Researcher: How can a minibinder satisfy exposed backbone hydrogen-bonding groups while covering hydrophobic patches bordered by charges? That is the problem posed by this site on a DUF2441 domain-containing protein from Bradyrhizobium.

Target sequence: MTVENGSTVQVPAVKFLKQVQAGNINCPTLPTVAAEVAQHYVMLCRELIMEEIRLAEFKGEPPSRQRCLFACETVEEARYWKQLVGPGSTICELTCTGTIHRVDASLLLGDSEPLSVTRERARNYWRGEAGESPQWETLFVGEAKVTAIGL

Starting binder: MIKLYWIYSEKREELSKEMLEELEEMGIDVEQFIGAKITQLDGETSDIASFRTLLYLLGWVSYKAN

Computed backbone of the complex, before any changes:
């Protein structure tokens, strides 16, 4: 347990909820943090559905989000994603041998929705279909060599 | 051979000792999430796990204590 007064604390969500129940959390933003816990489990559920659909409907052939390197096919895509990841990230050029699957990450919504909609988004994602404003990413499995850094 | 671009962030590729211990307690083997082997510029080889998935499995939250 890593609770420190007046500092940023990082704990497992289940332990956080138990500490709230026990009255051990002194956190003025408790409703916000609790909402973040709920959102986290929604996103976890989505990741599990993505894998379920990959296995059941796509024969497990595309690379799994659970066992891949997330990459970009162009430096322009990489610059876009670098902005979202934030300062301190760097773009590495890789020469790769293996399997790739280009997919639209914009289909991975964070909003609450019925699970039937989530499953249909997963199907579109695994098909490689584009949403209205695509955010392309490439799932890679295999071996790679770094050929440049700091791009 | 295919050219790809990887956005590397030390913060996103780093799990704390506490996080690694929690994964072990859950019976989660990080090696099951390794999809790529990367040879660095210095010739050293490392395995790359799907960091995004591991973070979701951990279910950790951050907050400021009073």
């Amino acid at each position: 347990m890593t609770v420190e007064n007046g500092s940023t604390v990082q704990v497992p969500a289940v332990k956080f909820l138990k500490q709230v129940q026990a009255g051990n959390i002194n956190c003025p933003t408790l409703p916000t943090v609790a909402a973040e816990v709920a959102q986290h489990y929604v996103m976890l559920c989505r990741e599990l559905i993505m894998e379920e659909i990959r296995l059941a409907e796509f024969k497990g052939e595309p690379p799994s989000r659970q066992r891949c390197l997330f990459a970009c096919e162009t430096v322009e895509e990489a610059r876009y994603w670098k902005q979202l990841v934030g300062p301190g990230s760097t773009i590495c050029e890789l020469t790769c041998t293996g399997t790739i699957h280009r997919v639209d990450a914009s289909l991975l919504l964070g909003d609450s929705e019925p699970l039937s909609v989530t499953r249909e988004r997963a199907r579109n994602y695994w098909r490689g279909e584009a949403g209205e404003s695509p955010q392309w990413e490439t799932l890679f499995v295999g071996e790679a060599k770094v050929t440049a850094i700091g791009l | 051979m295919i050219k790809l671009y990887w956005i590397y962030s030390e913060k996103r590729e780093e799990l704390s000792k506490e996080m690694l211990e929690e994964l072990e307690e859950m019976g989660i083997d990080v090696e099951q999430f390794i999809g790529a082997k990367i040879t660095q510029l210095d010739g050293e080889t490392s395995d790359i796990a799907s960091f995004r998935t591991l973070l979701y499995l951990l279910g950790w939250v951050s907050y400021k204590a009073n």

Modeller: All structures here are modelled, and their implications for binding are estimates that no experiment has checked.

Researcher: Each variant is compared with the parent sequence, the best binder so far. What do the mutations L15Q and Q40D do?

Modeller: They give a predicted gain and are carried forward. Binder position 15 has no persistent contact either way, and position 40 still only grazes target Val146, so their contacts don't explain it.

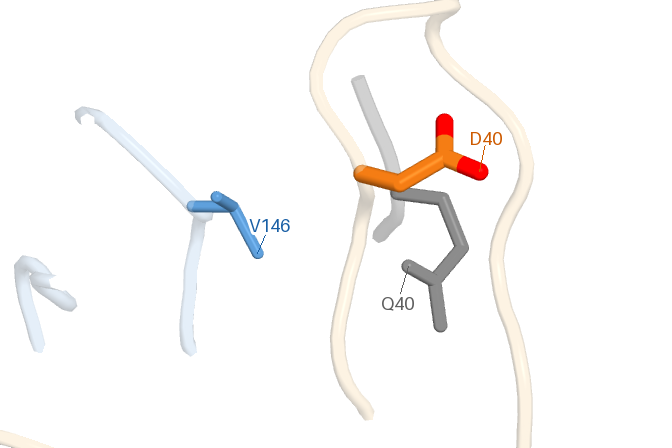
Q40D beside target Val146, with the old side chain gray, the new one orange and target residues blue. Here and below, any dashes link polar atoms that lie close in one sampled model; the text follows the consensus of the predictions, so the two can differ.

Researcher: What about A65I?

Modeller: The score is essentially level, so the parent stays. The larger side chain reaches target Val3, to no evident benefit, while backbone pairing with target Ser7 persists.

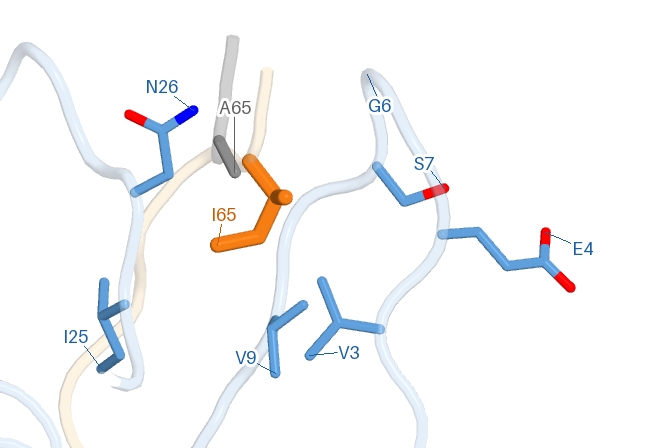
A65I near target Val3, Gly6 and Ser7.

Researcher: And G35P, in a loop?

Modeller: This variant outperforms in silico and becomes the parent. Proline keeps glycine's backbone hydrogen bond to target Gly142, loses that to Arg67, and rests its ring against target Arg67, Cys68 and Leu69. Added packing and a stiffer loop may both contribute.

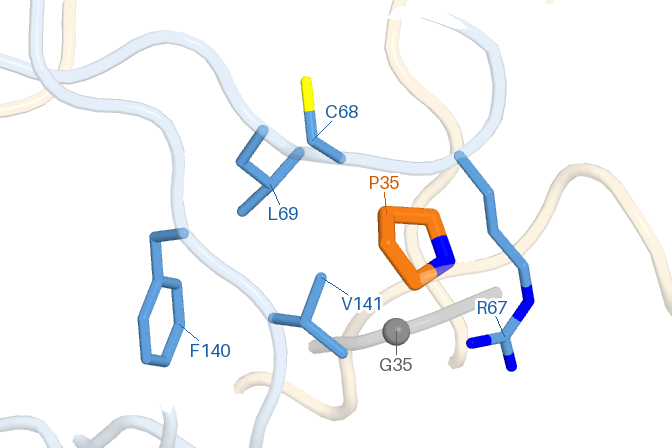
G35P with target Arg67, Cys68 and Leu69.

Researcher: How does L55Q fare, in the second helix?

Modeller: Predicted binding hardly changes, and it isn't kept. Either side chain merely brushes target His40, which may explain the indifference to polarity.

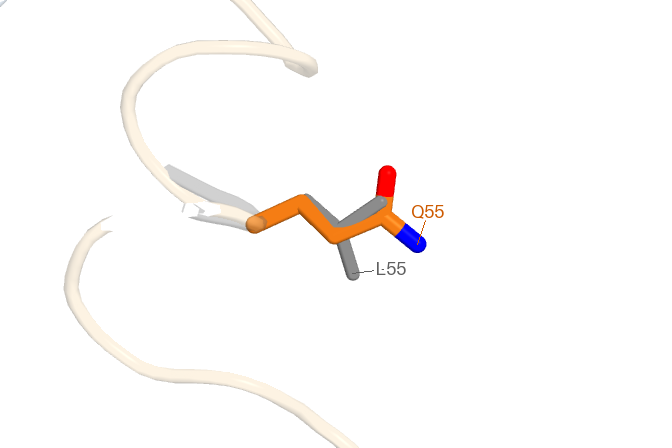
L55Q, with no target residue near enough to draw.

Researcher: What of I7F with A65K?

Modeller: They roughly tie with the parent, which stands. Binder Phe7 stays against the target helix bearing Trp81, exchanging Val85 for Cys72 and Ile91. Binder Lys65 keeps its backbone bond to target Ser7 but loses that to Gly6.

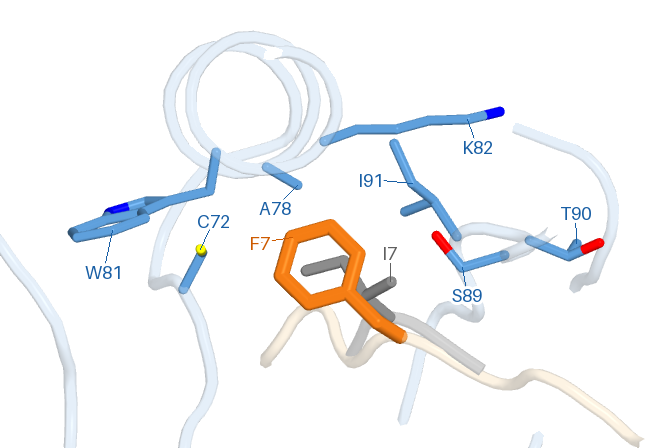
I7F among target Cys72, Trp81 and Ile91.

Researcher: And Y63F, in the last strand?

Modeller: No real difference is predicted, so tyrosine stays. Both rings lie against target Val9, Phe16 and Ile25, suggesting that this hydrophobic patch has little need for the hydroxyl.

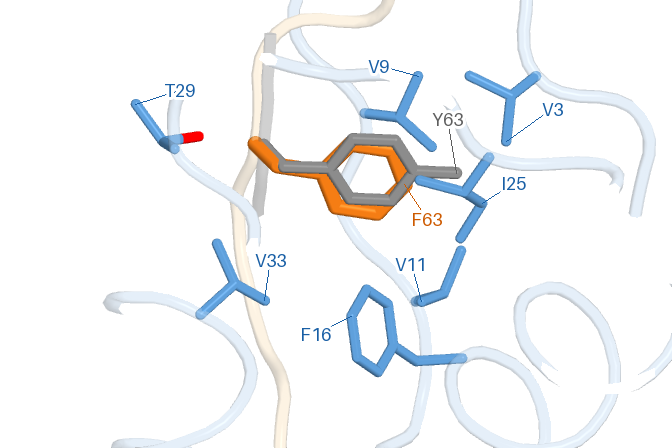
Y63F among target Val9, Phe16 and Ile25.

Researcher: What happens with R52V, in the second helix?

Modeller: It is expected to be a weaker binder and is dropped. Valine still touches target Phe70 but forfeits the salt bridge to target Glu137. That pairing probably outweighs any repulsion from nearby target Arg65.

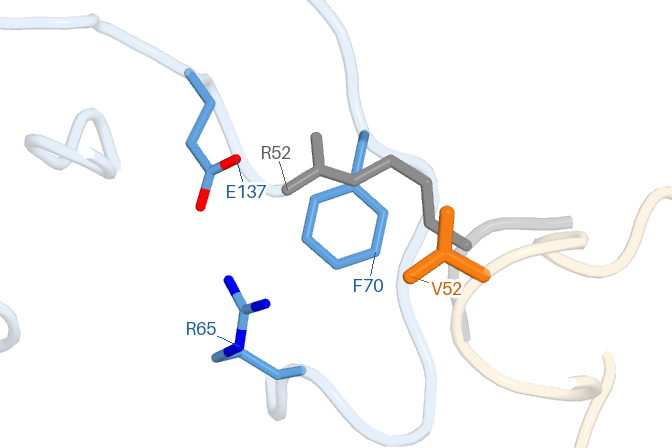
R52V with target Arg65, Phe70 and Glu137.

Researcher: How about W6F with S50N?

Modeller: A large predicted loss rules them out. Binder Phe6 keeps its strand pairing, but its smaller ring trades target Cys92 for Leu69. Binder Asn50 leaves target Leu69 and hydrogen-bonds to the backbone of target Arg65 and Cys68. Either mutation could be responsible.

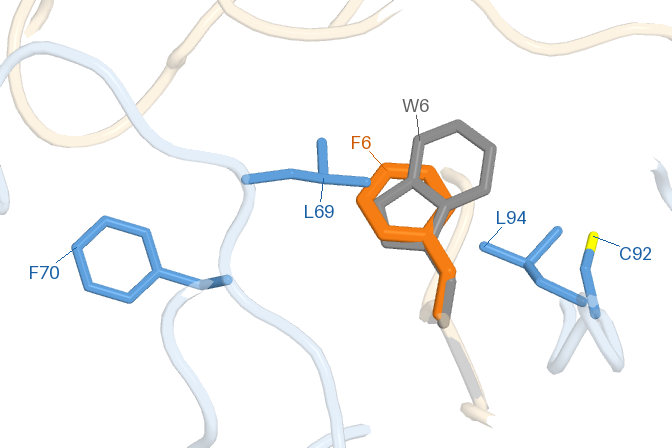
W6F near target Leu69, Cys92 and Leu94.

Researcher: And L4A with D40E?

Modeller: The pair is inferior by the score and is discarded. In the binder's first strand, Leu4 nestles among target Ala71, Glu73, Cys96, Thr138 and Phe140, whereas alanine retains only the backbone pairing with Leu94. Binder position 40 remains peripheral, so lost packing is the likelier cause.

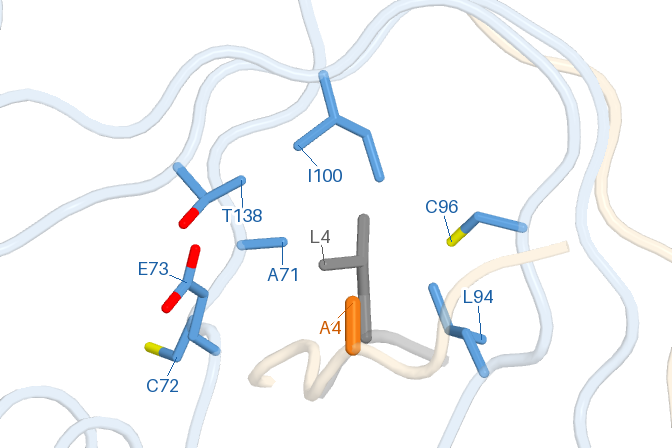
L4A among target Ala71, Cys96 and Thr138.

Researcher: What do L41F and Y63D do?

Modeller: They underperform in silico and aren't retained. Binder Phe41 keeps leucine's contacts and adds target Ala148. Binder Asp63 loses both the hydrophobic patch around target Phe16 and backbone pairing with Val9, plausibly because a short, charged side chain suits that surface poorly.

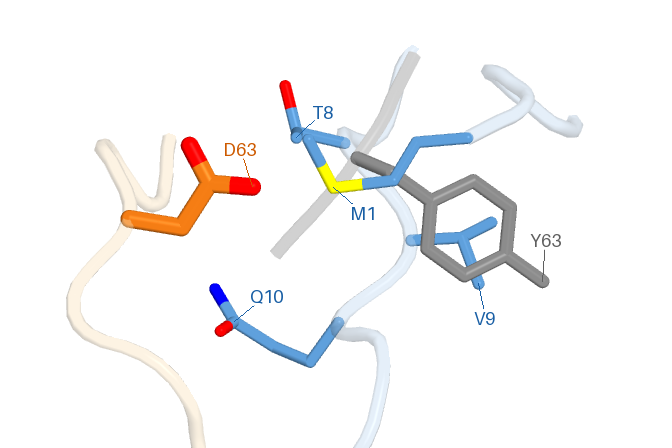
Y63D near target Thr8 and Val9, with the old binder overlaid on the new pose.

Researcher: What about D40F with L58V?

Modeller: Expected binding is much the same, leaving the parent in place. Binder Phe40 now leans on target Val146, and binder Val58 adds contact with target Pro12 and a backbone bond to Ala13. Extra contacts need not improve a prediction.

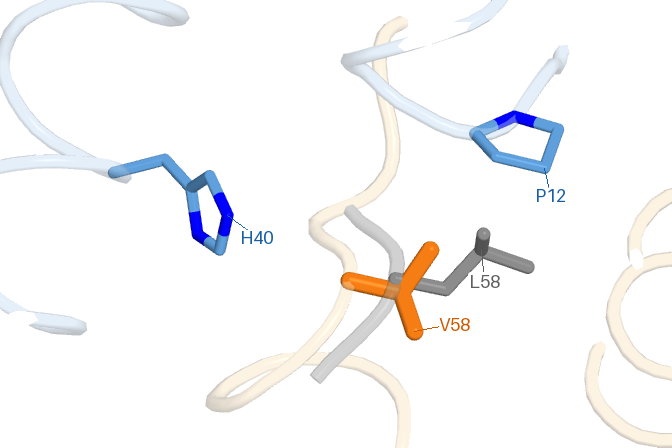
L58V beside target Pro12 and His40.

Researcher: And M1T, I2W and L4F together?

Modeller: They are far inferior by the score and are set aside. Binder Thr1 loosens contact with target Thr95. Binder Trp2 and Phe4 keep their backbone pairing and both touch target Ile100, while Phe4 loses target Phe140. The large rings may crowd each other, though no mutation is isolated.

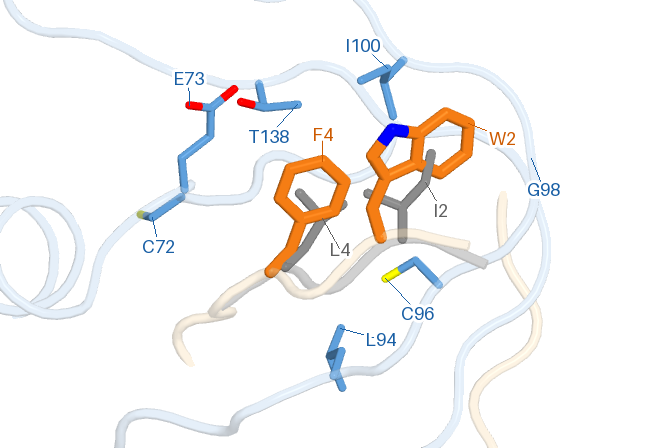
L4F and I2W around target Leu94, Cys96 and Ile100.

Researcher: How do Y5M, R12F and A49L fare?

Modeller: A much weaker binder is expected, so the parent stands. Binder Met5 keeps most of tyrosine's partners, exchanging target Glu73 for Ala78. Binder Phe12 still meets target Val85, and binder Leu49 remains marginal. Some packing shifts elsewhere, but the contacts don't readily explain so large a drop.

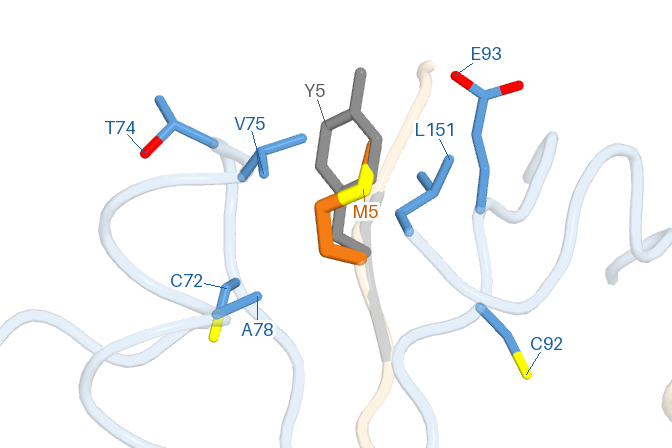
Y5M among target Val75, Ala78 and Glu93.

Researcher: What of K11E, E18M and L57V?

Modeller: This variant is superior by the score and becomes the parent. None of the new side chains engages firmly, and binder Val57 even relaxes leucine's contact with target Gln66. However, binder Gln15 now hydrogen-bonds to target Gln10, and binder Met26 meets target Pro12, so the first helix may settle better.

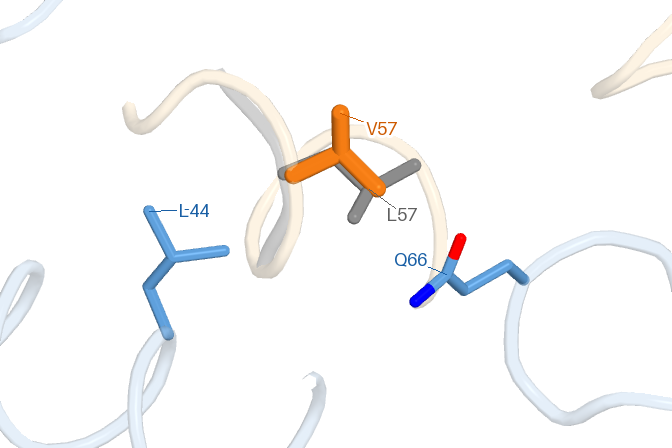
L57V near target Leu44 and Gln66.

Researcher: And R12E, I38V and Y63F?

Modeller: The result is a predicted loss, and none is kept. Binder Glu12 largely withdraws from target Val85, as binder Val38 does from target Leu69. Binder Phe63 still covers target Val9 and Phe16, making it a less likely cause.

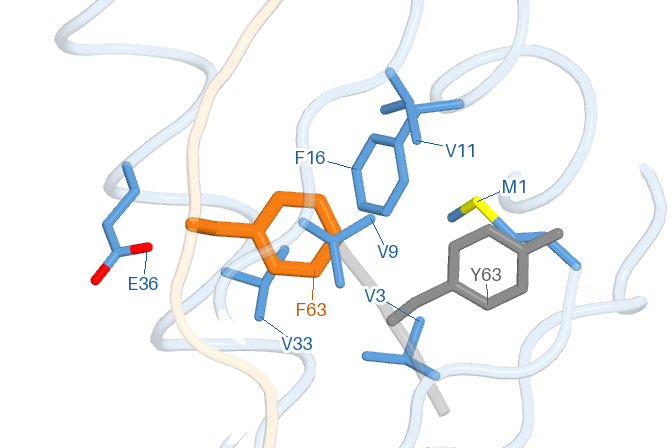
Y63F near target Val9, Phe16 and Val33, with the old binder overlaid on the new pose.

Researcher: What happens with M26F, R52M and G59Y?

Modeller: They underperform badly in silico and are rejected. Binder Phe26 loses target Pro12, and binder Met52 loses target Phe70 and the Glu137 salt bridge. Binder Tyr59 reaches target Val14, Tyr41 and Leu44 but gives up glycine's backbone bond to Ala13. Any of these losses could contribute.

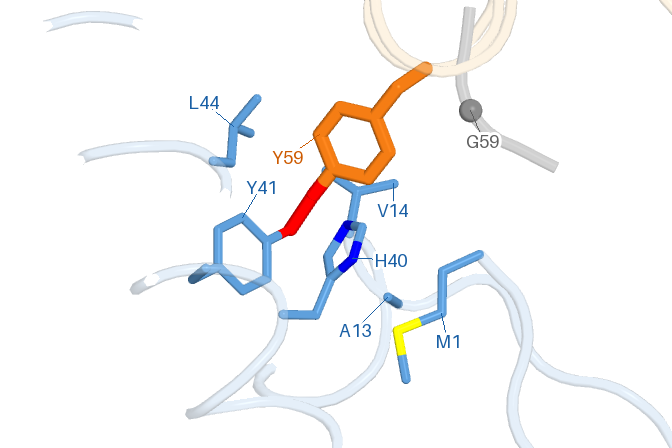
G59Y near target Ala13, Tyr41 and Leu44, with the old binder overlaid on the new pose.

Researcher: And I38V alone?

Modeller: It scores about evenly, and isoleucine stays. The shorter valine only skims target Leu69, apparently at little cost. Since Y63F was also tolerated on an earlier parent, R12E becomes the suspect in their shared variant, although a combined effect remains possible.

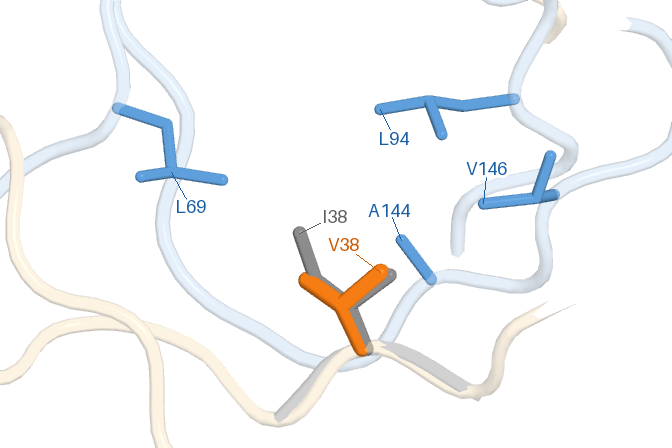
I38V among target Leu69, Ala144 and Val146.

Researcher: Which design is best overall?

Modeller: The one carrying K11E, L15Q, E18M, G35P, Q40D and L57V. It far outperforms the starting binder in silico, with a confidently predicted interface.

Final binder: MIKLYWIYSEEREEQSKMMLEELEEMGIDVEQFIPAKITDLDGETSDIASFRTLLYVLGWVSYKAN

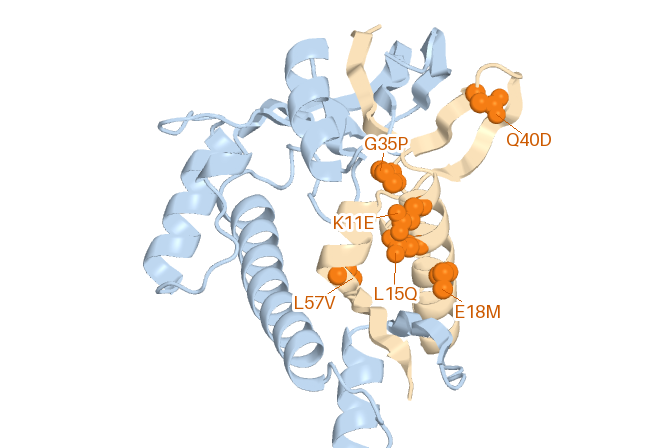
The final complex, with the target pale blue, the binder pale orange and side chains changed from the start as orange spheres.

Researcher: What does this target want from a binder?

Modeller: The predictions favor backbone pairing along several target strands: binder residues 2–8 mainly with target 90–96, binder 35–39 with target 142–146, and binder 59–65 with target 6–13.

On the binder, they favor proline at 35 against target Leu69, arginine at 52 for target Glu137, and an aromatic ring at 63 over target Phe16. Less certainly, because the mutations came in groups, they favor leucine at 4, tyrosine at 5, tryptophan at 6, arginine at 12, glycine at 59, and a first helix that reaches target Gln10 and Pro12.

Binder positions 38, 55 and 65 tolerate the single substitutions seen. The changes to avoid appear to be removing the salt bridge at 52, truncating the side chain at 4, crowding the first strand with additional large rings, and placing an acid at 63.